# Designing a small helical binder for 3-oxo-tetronate 4-phosphate decarboxylase

How do you grip a protein surface that offers carboxylates, exposed backbone and leucines side by side? Charged and polar groups give up water only reluctantly, so they need well-placed partners, while the leucines call for nonpolar cover. That is the problem at this site on 3-oxo-tetronate 4-phosphate decarboxylase from Cognatishimia, and we approach it with a 69-residue minibinder.

The target sequence, which may be one domain of the enzyme: MSELSQTCEDIARIAKSMFDRGLTPGSTGNLSVKLSDGSFLITPSGSSMGSLEPSRISHLSPTLELLDGDPPTKEIPLHMAFYETRPSAKAVVHLHSTYATLLSMLPGIDPDNVLPPMTPYAIMLLGKVKLLPFFLPGDNGMGQSVRELNGEHAAVILANHGPVVSGRSLRKAAYAYEELEETAKLAVLARGLNPRLLTQCQVELIKRKYPVDK

The starting binder: SRREDAEFAAERFLNRLERGLRGRDPRFSEEEFERRHERLRRFFRNDGFEDLADELRRAFRRILRRFRR

All structures and binding effects here are computed, and none is a laboratory measurement.

At the start, the binder's first helix runs past the target's E3, L4 and S5 and on toward its acidic D68 and D70. The second helix lies against the target's E65, L66 and L67. Each round makes replacements in the template, meaning the best design so far, and is judged against it.

## Round 1: R2L and R12E

For this binder, R2L with R12E is predicted to hinder binding severely. No reliable pose emerges.

In the template, the first helix's R2 touches target S36 and D37. Its R12 hydrogen-bonds to the backbone of target P54 and I57 and forms a salt bridge with D68. Glutamate cannot donate those bonds and would face a like charge, a plausible cause, although R2L may contribute. The starting design remains the template.

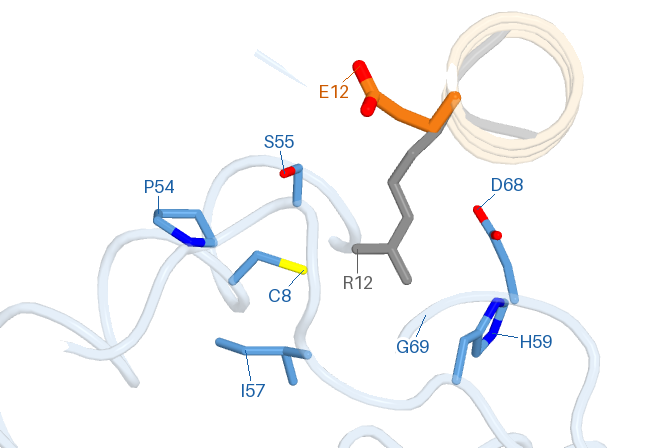
R12E overlaid on the template's pose near target P54, I57 and D68, with the old side chain gray, the new one orange and target residues blue. Here and below, any dashes link polar atoms that lie close in one sampled model; a bond that most other predictions lack is treated as absent in the text.

## Round 2: R2G and D5Y

In the R2G/D5Y variant, predicted recognition of the target is poorer than in the template. The binder also adopts a different pose.

Binder D5 originally hydrogen-bonds to target S2 and the backbone of E3 and L4. Y5 instead lies against target P116, A187, R191, P195 and L197, while G2 only grazes that region. These contacts belong to another patch and say little about the original site. Neither replacement is kept.

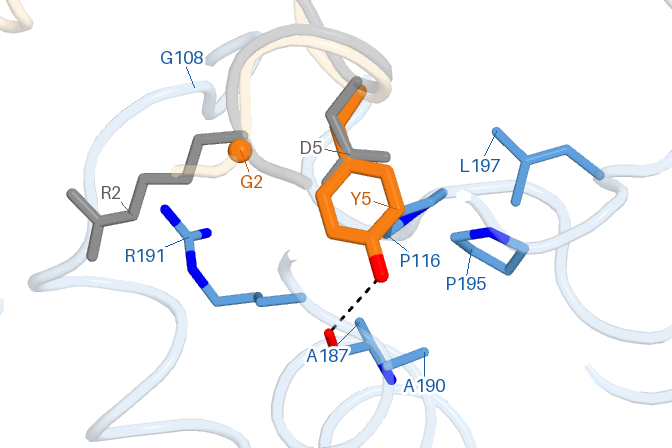
D5Y and R2G near target P116, A187 and R191, with the old binder overlaid on the new pose.

## Round 3: R27Q and F28Y

After R27Q and F28Y, the binder is expected to show a large gain in affinity over the template. Both are carried forward.

These residues sit in the binder's loop. R27 brushes target P71, Q27 brushes D70 and P71, and neither F28 nor Y28 makes a lasting contact here. Some contacts even disappear, including the salt bridge from binder R16 to target D68. The contacts do not explain the gain, and neither replacement can be credited alone.

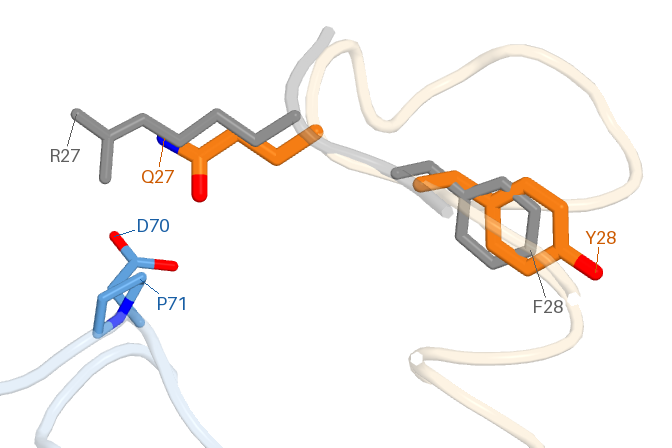
R27Q and F28Y with target D70 and P71.

## Round 4: E32R and F43W

For this binder, E32R with F43W is predicted to weaken binding greatly. The variant has no dependable pose, and the template stands.

Both positions are on the second helix. E32 scarcely reaches target L66, whereas F43 nestles against target S39, P62 and L67. Tryptophan may be too bulky there, but the simultaneous charge reversal at binder position 32 leaves the cause open.

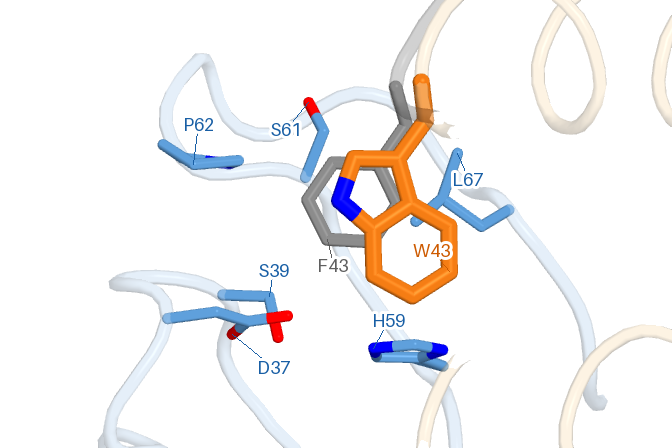
F43W among target D37, S39, P62 and L67.

## Round 5: D5N

In the D5N variant, modelled recognition of the target is improved over the template. This becomes the new template.

Binder D5 places a negative charge near target E3 and D37. Asparagine has nearly the same shape, but it is neutral and its amide can donate hydrogen bonds. N5 keeps the bonds to the backbone of target E3 and L4, gives up the one to S2, and gains one to the E3 side chain. Turning a repulsive neighbor into a partner probably accounts for the improvement.

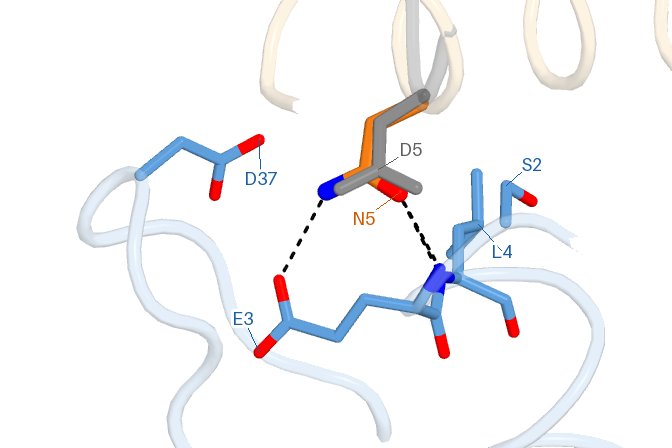
D5N beside target S2, E3, L4 and D37.

## Round 6: F8D and R36M

After F8D and R36M, the binder is expected to lose affinity relative to the template. The pair is dropped.

On the first helix, F8 covers target L4 and S5. D8 stays near L4 and hydrogen-bonds to target S2 and S5. On the second helix, M36 lies along target L66, L67 and D68 but lacks the arginine's bond to the G69 backbone. The new polar contacts may not repay the loss of the ring, though the two effects cannot be separated here.

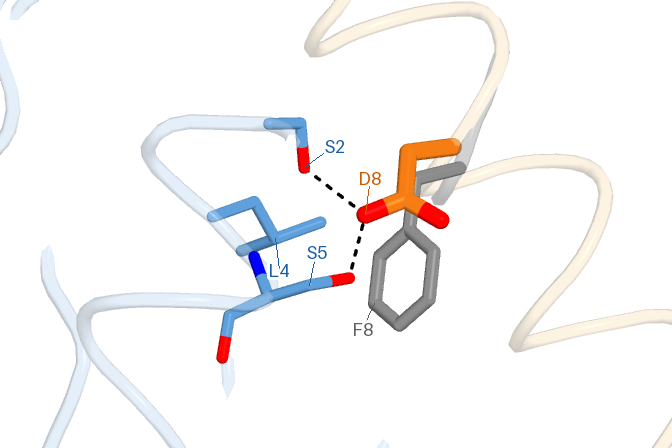
F8D next to target S2, L4 and S5.

## Round 7: R2G and R36Y

For this binder, R2G with R36Y is predicted to hinder binding sharply. The template is unchanged.

G2 gives up the contacts with target S36 and D37. Y36 still touches target L66 but makes no bond to G69. Binder F13 and R16 also lose their hydrogen bonds to target D68 and G69, respectively, suggesting that the rigid ring may unsettle the fit against this target loop.

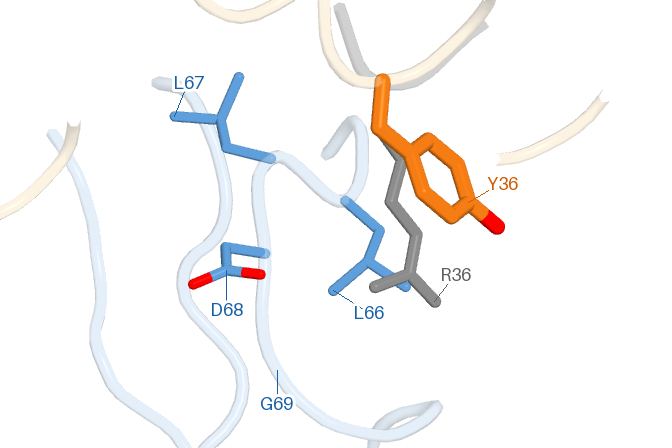
R36Y alongside target L66, L67, D68 and G69.

## Round 8: R2L, R12K and F43T

In the R2L/R12K/F43T variant, computed recognition of the target is far poorer than in the template. None of these is retained.

L2 still rests on target S36 and D37, without the hydrogen bond. K12 preserves the salt bridge to target D68, but bonds to the backbone of S55 in place of P54 and I57. T43 hardly reaches the surface that phenylalanine covered. Keeping the charge at binder position 12 is not enough in this combination, though any of the replacements could share the blame.

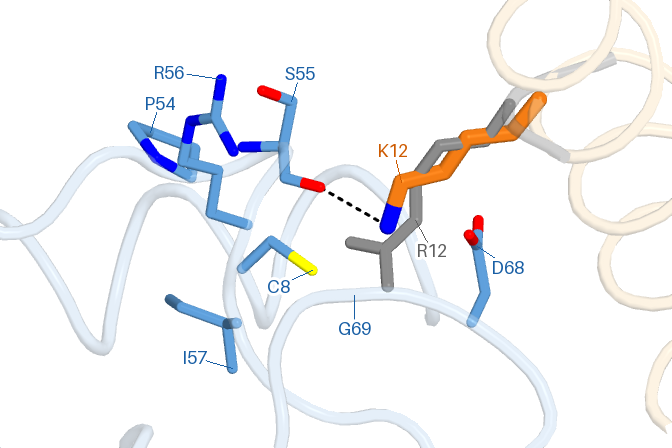
R12K near target P54, S55, I57 and D68.

## Round 9: F8L

After F8L, the binder is expected to show a large loss in affinity relative to the template. Phenylalanine stays.

Leucine touches the same target residues, L4 and S5, yet binder N5 loses its bond to the E3 backbone and R12 loses its hold on target P54 and S55. New contacts from binder R16 and Y28 do not compensate. Taken with round 6, this suggests that the ring's size and shape help seat the first helix, and that hydrophobicity alone is insufficient.

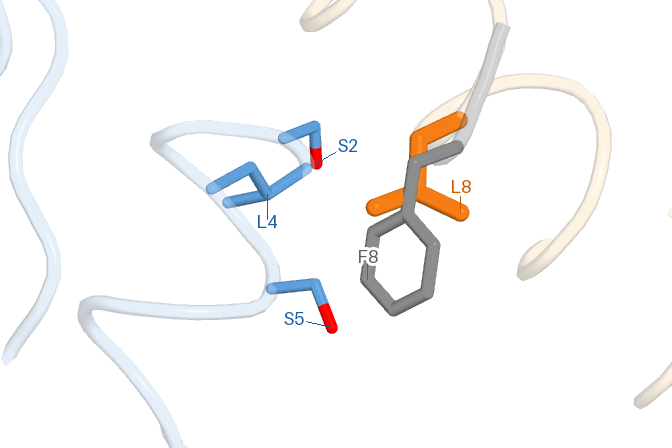
F8L with target S2, L4 and S5.

## Round 10: R2G

For this binder, R2G is predicted to be roughly binding-neutral. The template keeps R2.

Glycine loses the hydrogen bond to the backbone of target S36 and the contact with D37, apparently at little cost. Contacts so near the end of a helix may be too mobile to contribute much. Round 7 used this same template, so its loss now points toward R36Y.

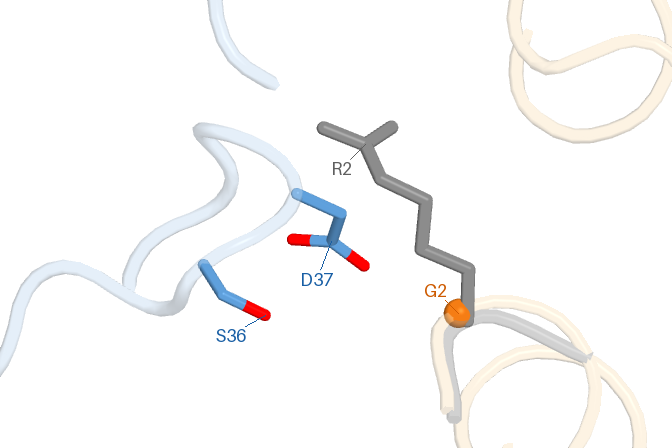
R2G beside target S36 and D37.

## Round 11: L17F and D47L

In the L17F/D47L variant, predicted recognition of the target is about equal to that of the template. The pair is not adopted.

Binder position 17, on the first helix, stays out of steady contact with either side chain. On the second helix, L47 replaces a like-charge encounter with target D37 by packing against it. That looks helpful, but binder R12 loses its bonds to target P54 and I57 while R16 and Y28 gain others, so the changes may cancel.

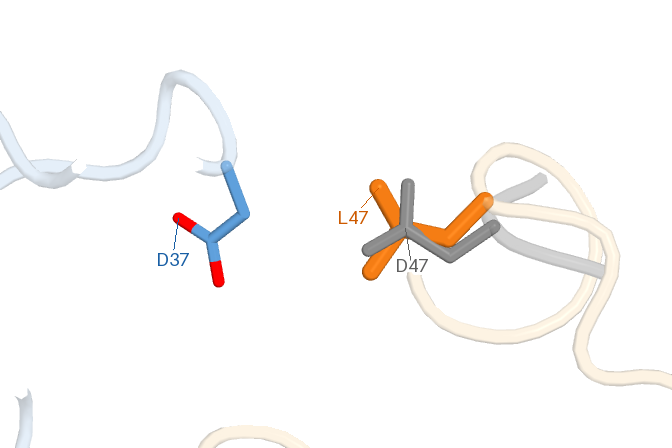
D47L next to target D37.

## Round 12: A9K and R16A

After A9K and R16A, a steep loss in affinity relative to the template is predicted. No convincing pose is found, and both are discarded.

On the first helix, A9 lightly touches target L4, H59 and D68, where lysine may not have room. R16A removes a salt bridge to target D70 and a hydrogen bond to the G69 backbone. Crowding, lost polar contacts or both could be responsible.

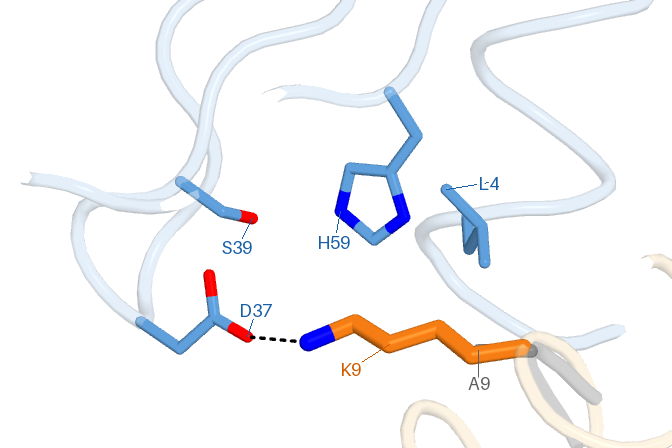
A9K near target L4, D37, S39 and H59.

## Round 13: R12Y

For this binder, R12Y is predicted to impair binding heavily. The model settles on no trustworthy pose, so R12 stays.

This round isolates binder position 12. Arginine's guanidinium group can donate hydrogen bonds to the backbone of target P54 and I57 while pairing with D68. Tyrosine has a hydroxyl but no positive charge, and probably cannot tie these parts of the target together.

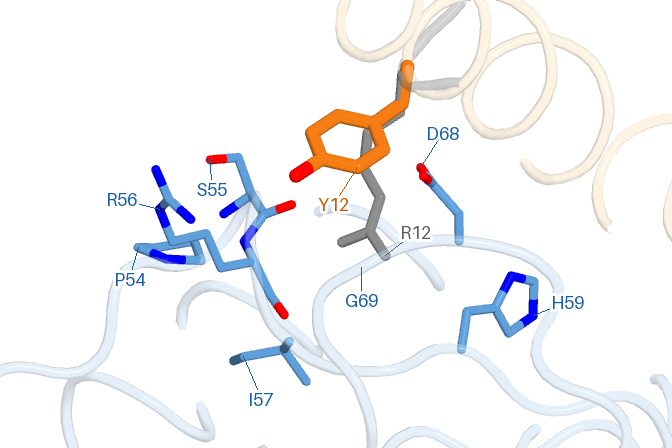
R12Y overlaid on the template's pose near target P54, I57 and D68.

## Round 14: N15R, R36M and D47L

In the N15R/R36M/D47L variant, modelled recognition of the target is better than in the template. All three go forward.

Position 15 on the first helix has no steady contact before or after. M36 keeps touching target L66 without the bond to G69, and L47 again removes a negative charge beside target D37. In the binder's loop, D25 gains a salt bridge to target R56 and Q27 settles against P71.

No single replacement earns the credit, since R36M and D47L have each appeared in pairs that brought no gain. Methionine's acceptability here does, however, cast more suspicion on F8D in round 6.

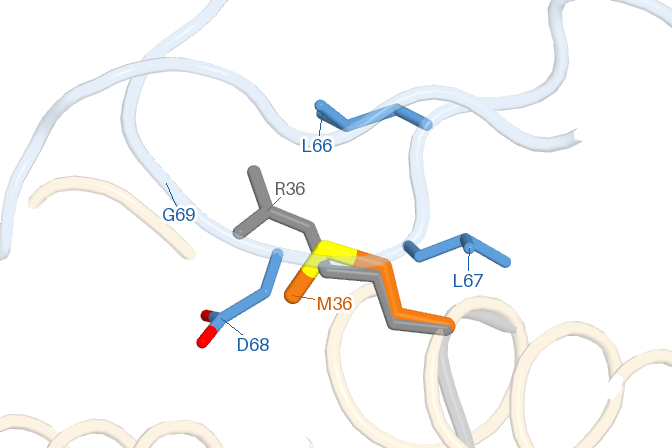
R36M alongside target L66, L67, D68 and G69.

## Round 15: R12F

After R12F, the binder is expected to suffer a large loss in affinity relative to the template. Its pose cannot be assigned with confidence, and the replacement is rejected.

The phenylalanine side chain offers neither hydrogen bonds for target P54 and I57 nor a charge for D68. As with tyrosine, aromatic bulk seems a poor substitute in this polar spot.

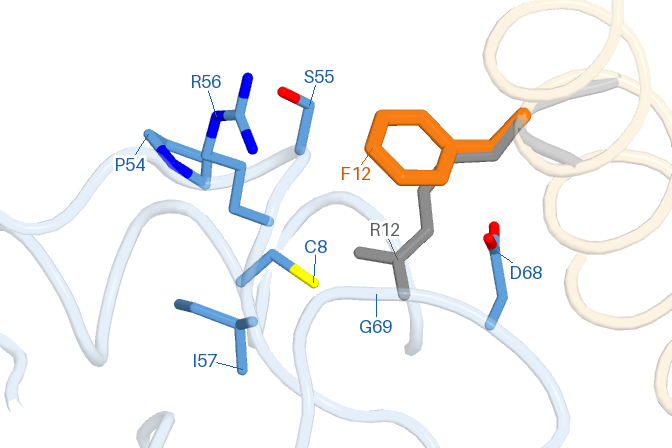
R12F overlaid on the template's pose near target P54, S55, I57 and D68.

## Round 16: N5E and R16H

For this binder, N5E with R16H is predicted to hinder binding severely. There is no reliable pose, and the template holds.

E5 would return a negative charge to the neighborhood of target E3. H16, shorter than arginine and mostly neutral, is unlikely to maintain the salt bridge to target D70. Both are plausible liabilities, and this pairing cannot distinguish them.

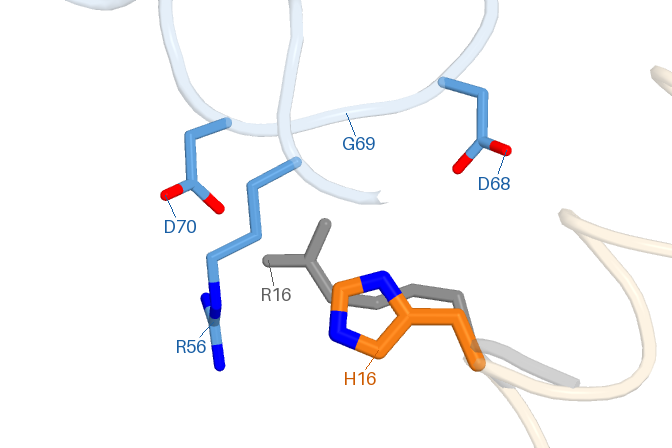
R16H overlaid on the template's pose near target R56, D68, G69 and D70.

## Round 17: N5Y and F43V

In the N5Y/F43V variant, predicted recognition of the target is much poorer than in the template. It yields no credible pose and is set aside.

Y5 puts a large ring where a compact amide bonds to target E3 and L4. V43 shrinks the side chain that spans target D37, S39, P62 and L67. One may overfill its space and the other underfill it, but neither is tested alone.

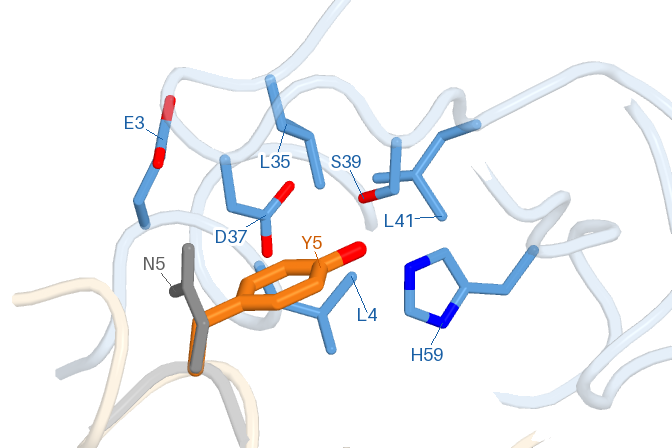
N5Y overlaid on the template's pose near target E3, L4, D37 and H59.

## Round 18: R42S

After R42S, the binder is expected to show near parity in affinity with the template. R42 is retained.

Serine on the second helix loses the salt bridge to target E65 and makes no steady contact in its place. Water competes well for exposed charges, which may be why this pair seems to add so little.

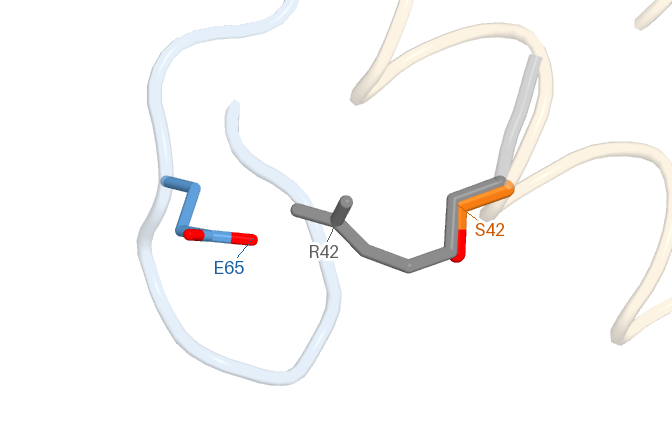
R42S beside target E65.

## The resulting design

The best design is the one from round 14, carrying D5N, N15R, R27Q, F28Y, R36M and D47L. It is predicted to bind far better than the start, with a confidently modelled interface. In this model, binder Y28 rests on target L66 and P71 and hydrogen-bonds to the G69 backbone.

Its sequence: SRRENAEFAAERFLRRLERGLRGRDPQYSEEEFERMHERLRRFFRNLGFEDLADELRRAFRRILRRFRR

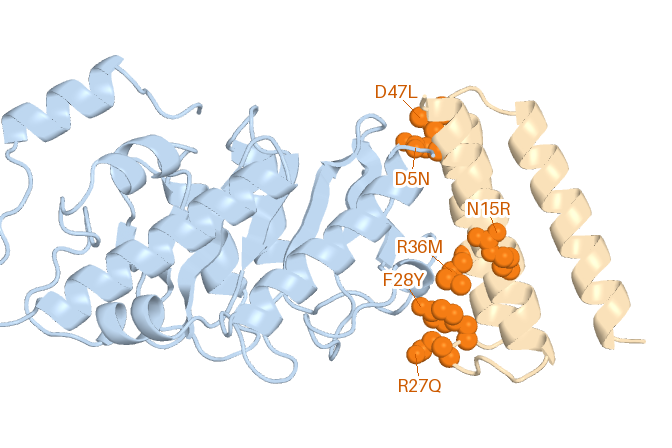
The final complex, with the target pale blue, the binder pale orange and side chains that differ from the start as orange spheres.

## What this target wants

The predictions most clearly favor three features on the binder's first helix: arginine at 12 to link target D68 with the P54 and I57 backbone, phenylalanine at 8 over target L4 and S5, and a small neutral amide at 5 beside target E3.

They also support keeping binder R16 against target G69 and D70, and F43 against P62 and L67, although these were only changed alongside other positions. Binder Q27 and Y28 are favored as a pair, and R15, M36 and L47 as a group. The arginines at binder positions 2 and 42 each appear dispensable.

The predictions argue against aromatic residues at binder position 12, leucine at 8 and negative charge at 5. More tentatively, they disfavor acid at 8 or 12, tyrosine at 5 or 36, lysine at 9 and resizing the ring at 43.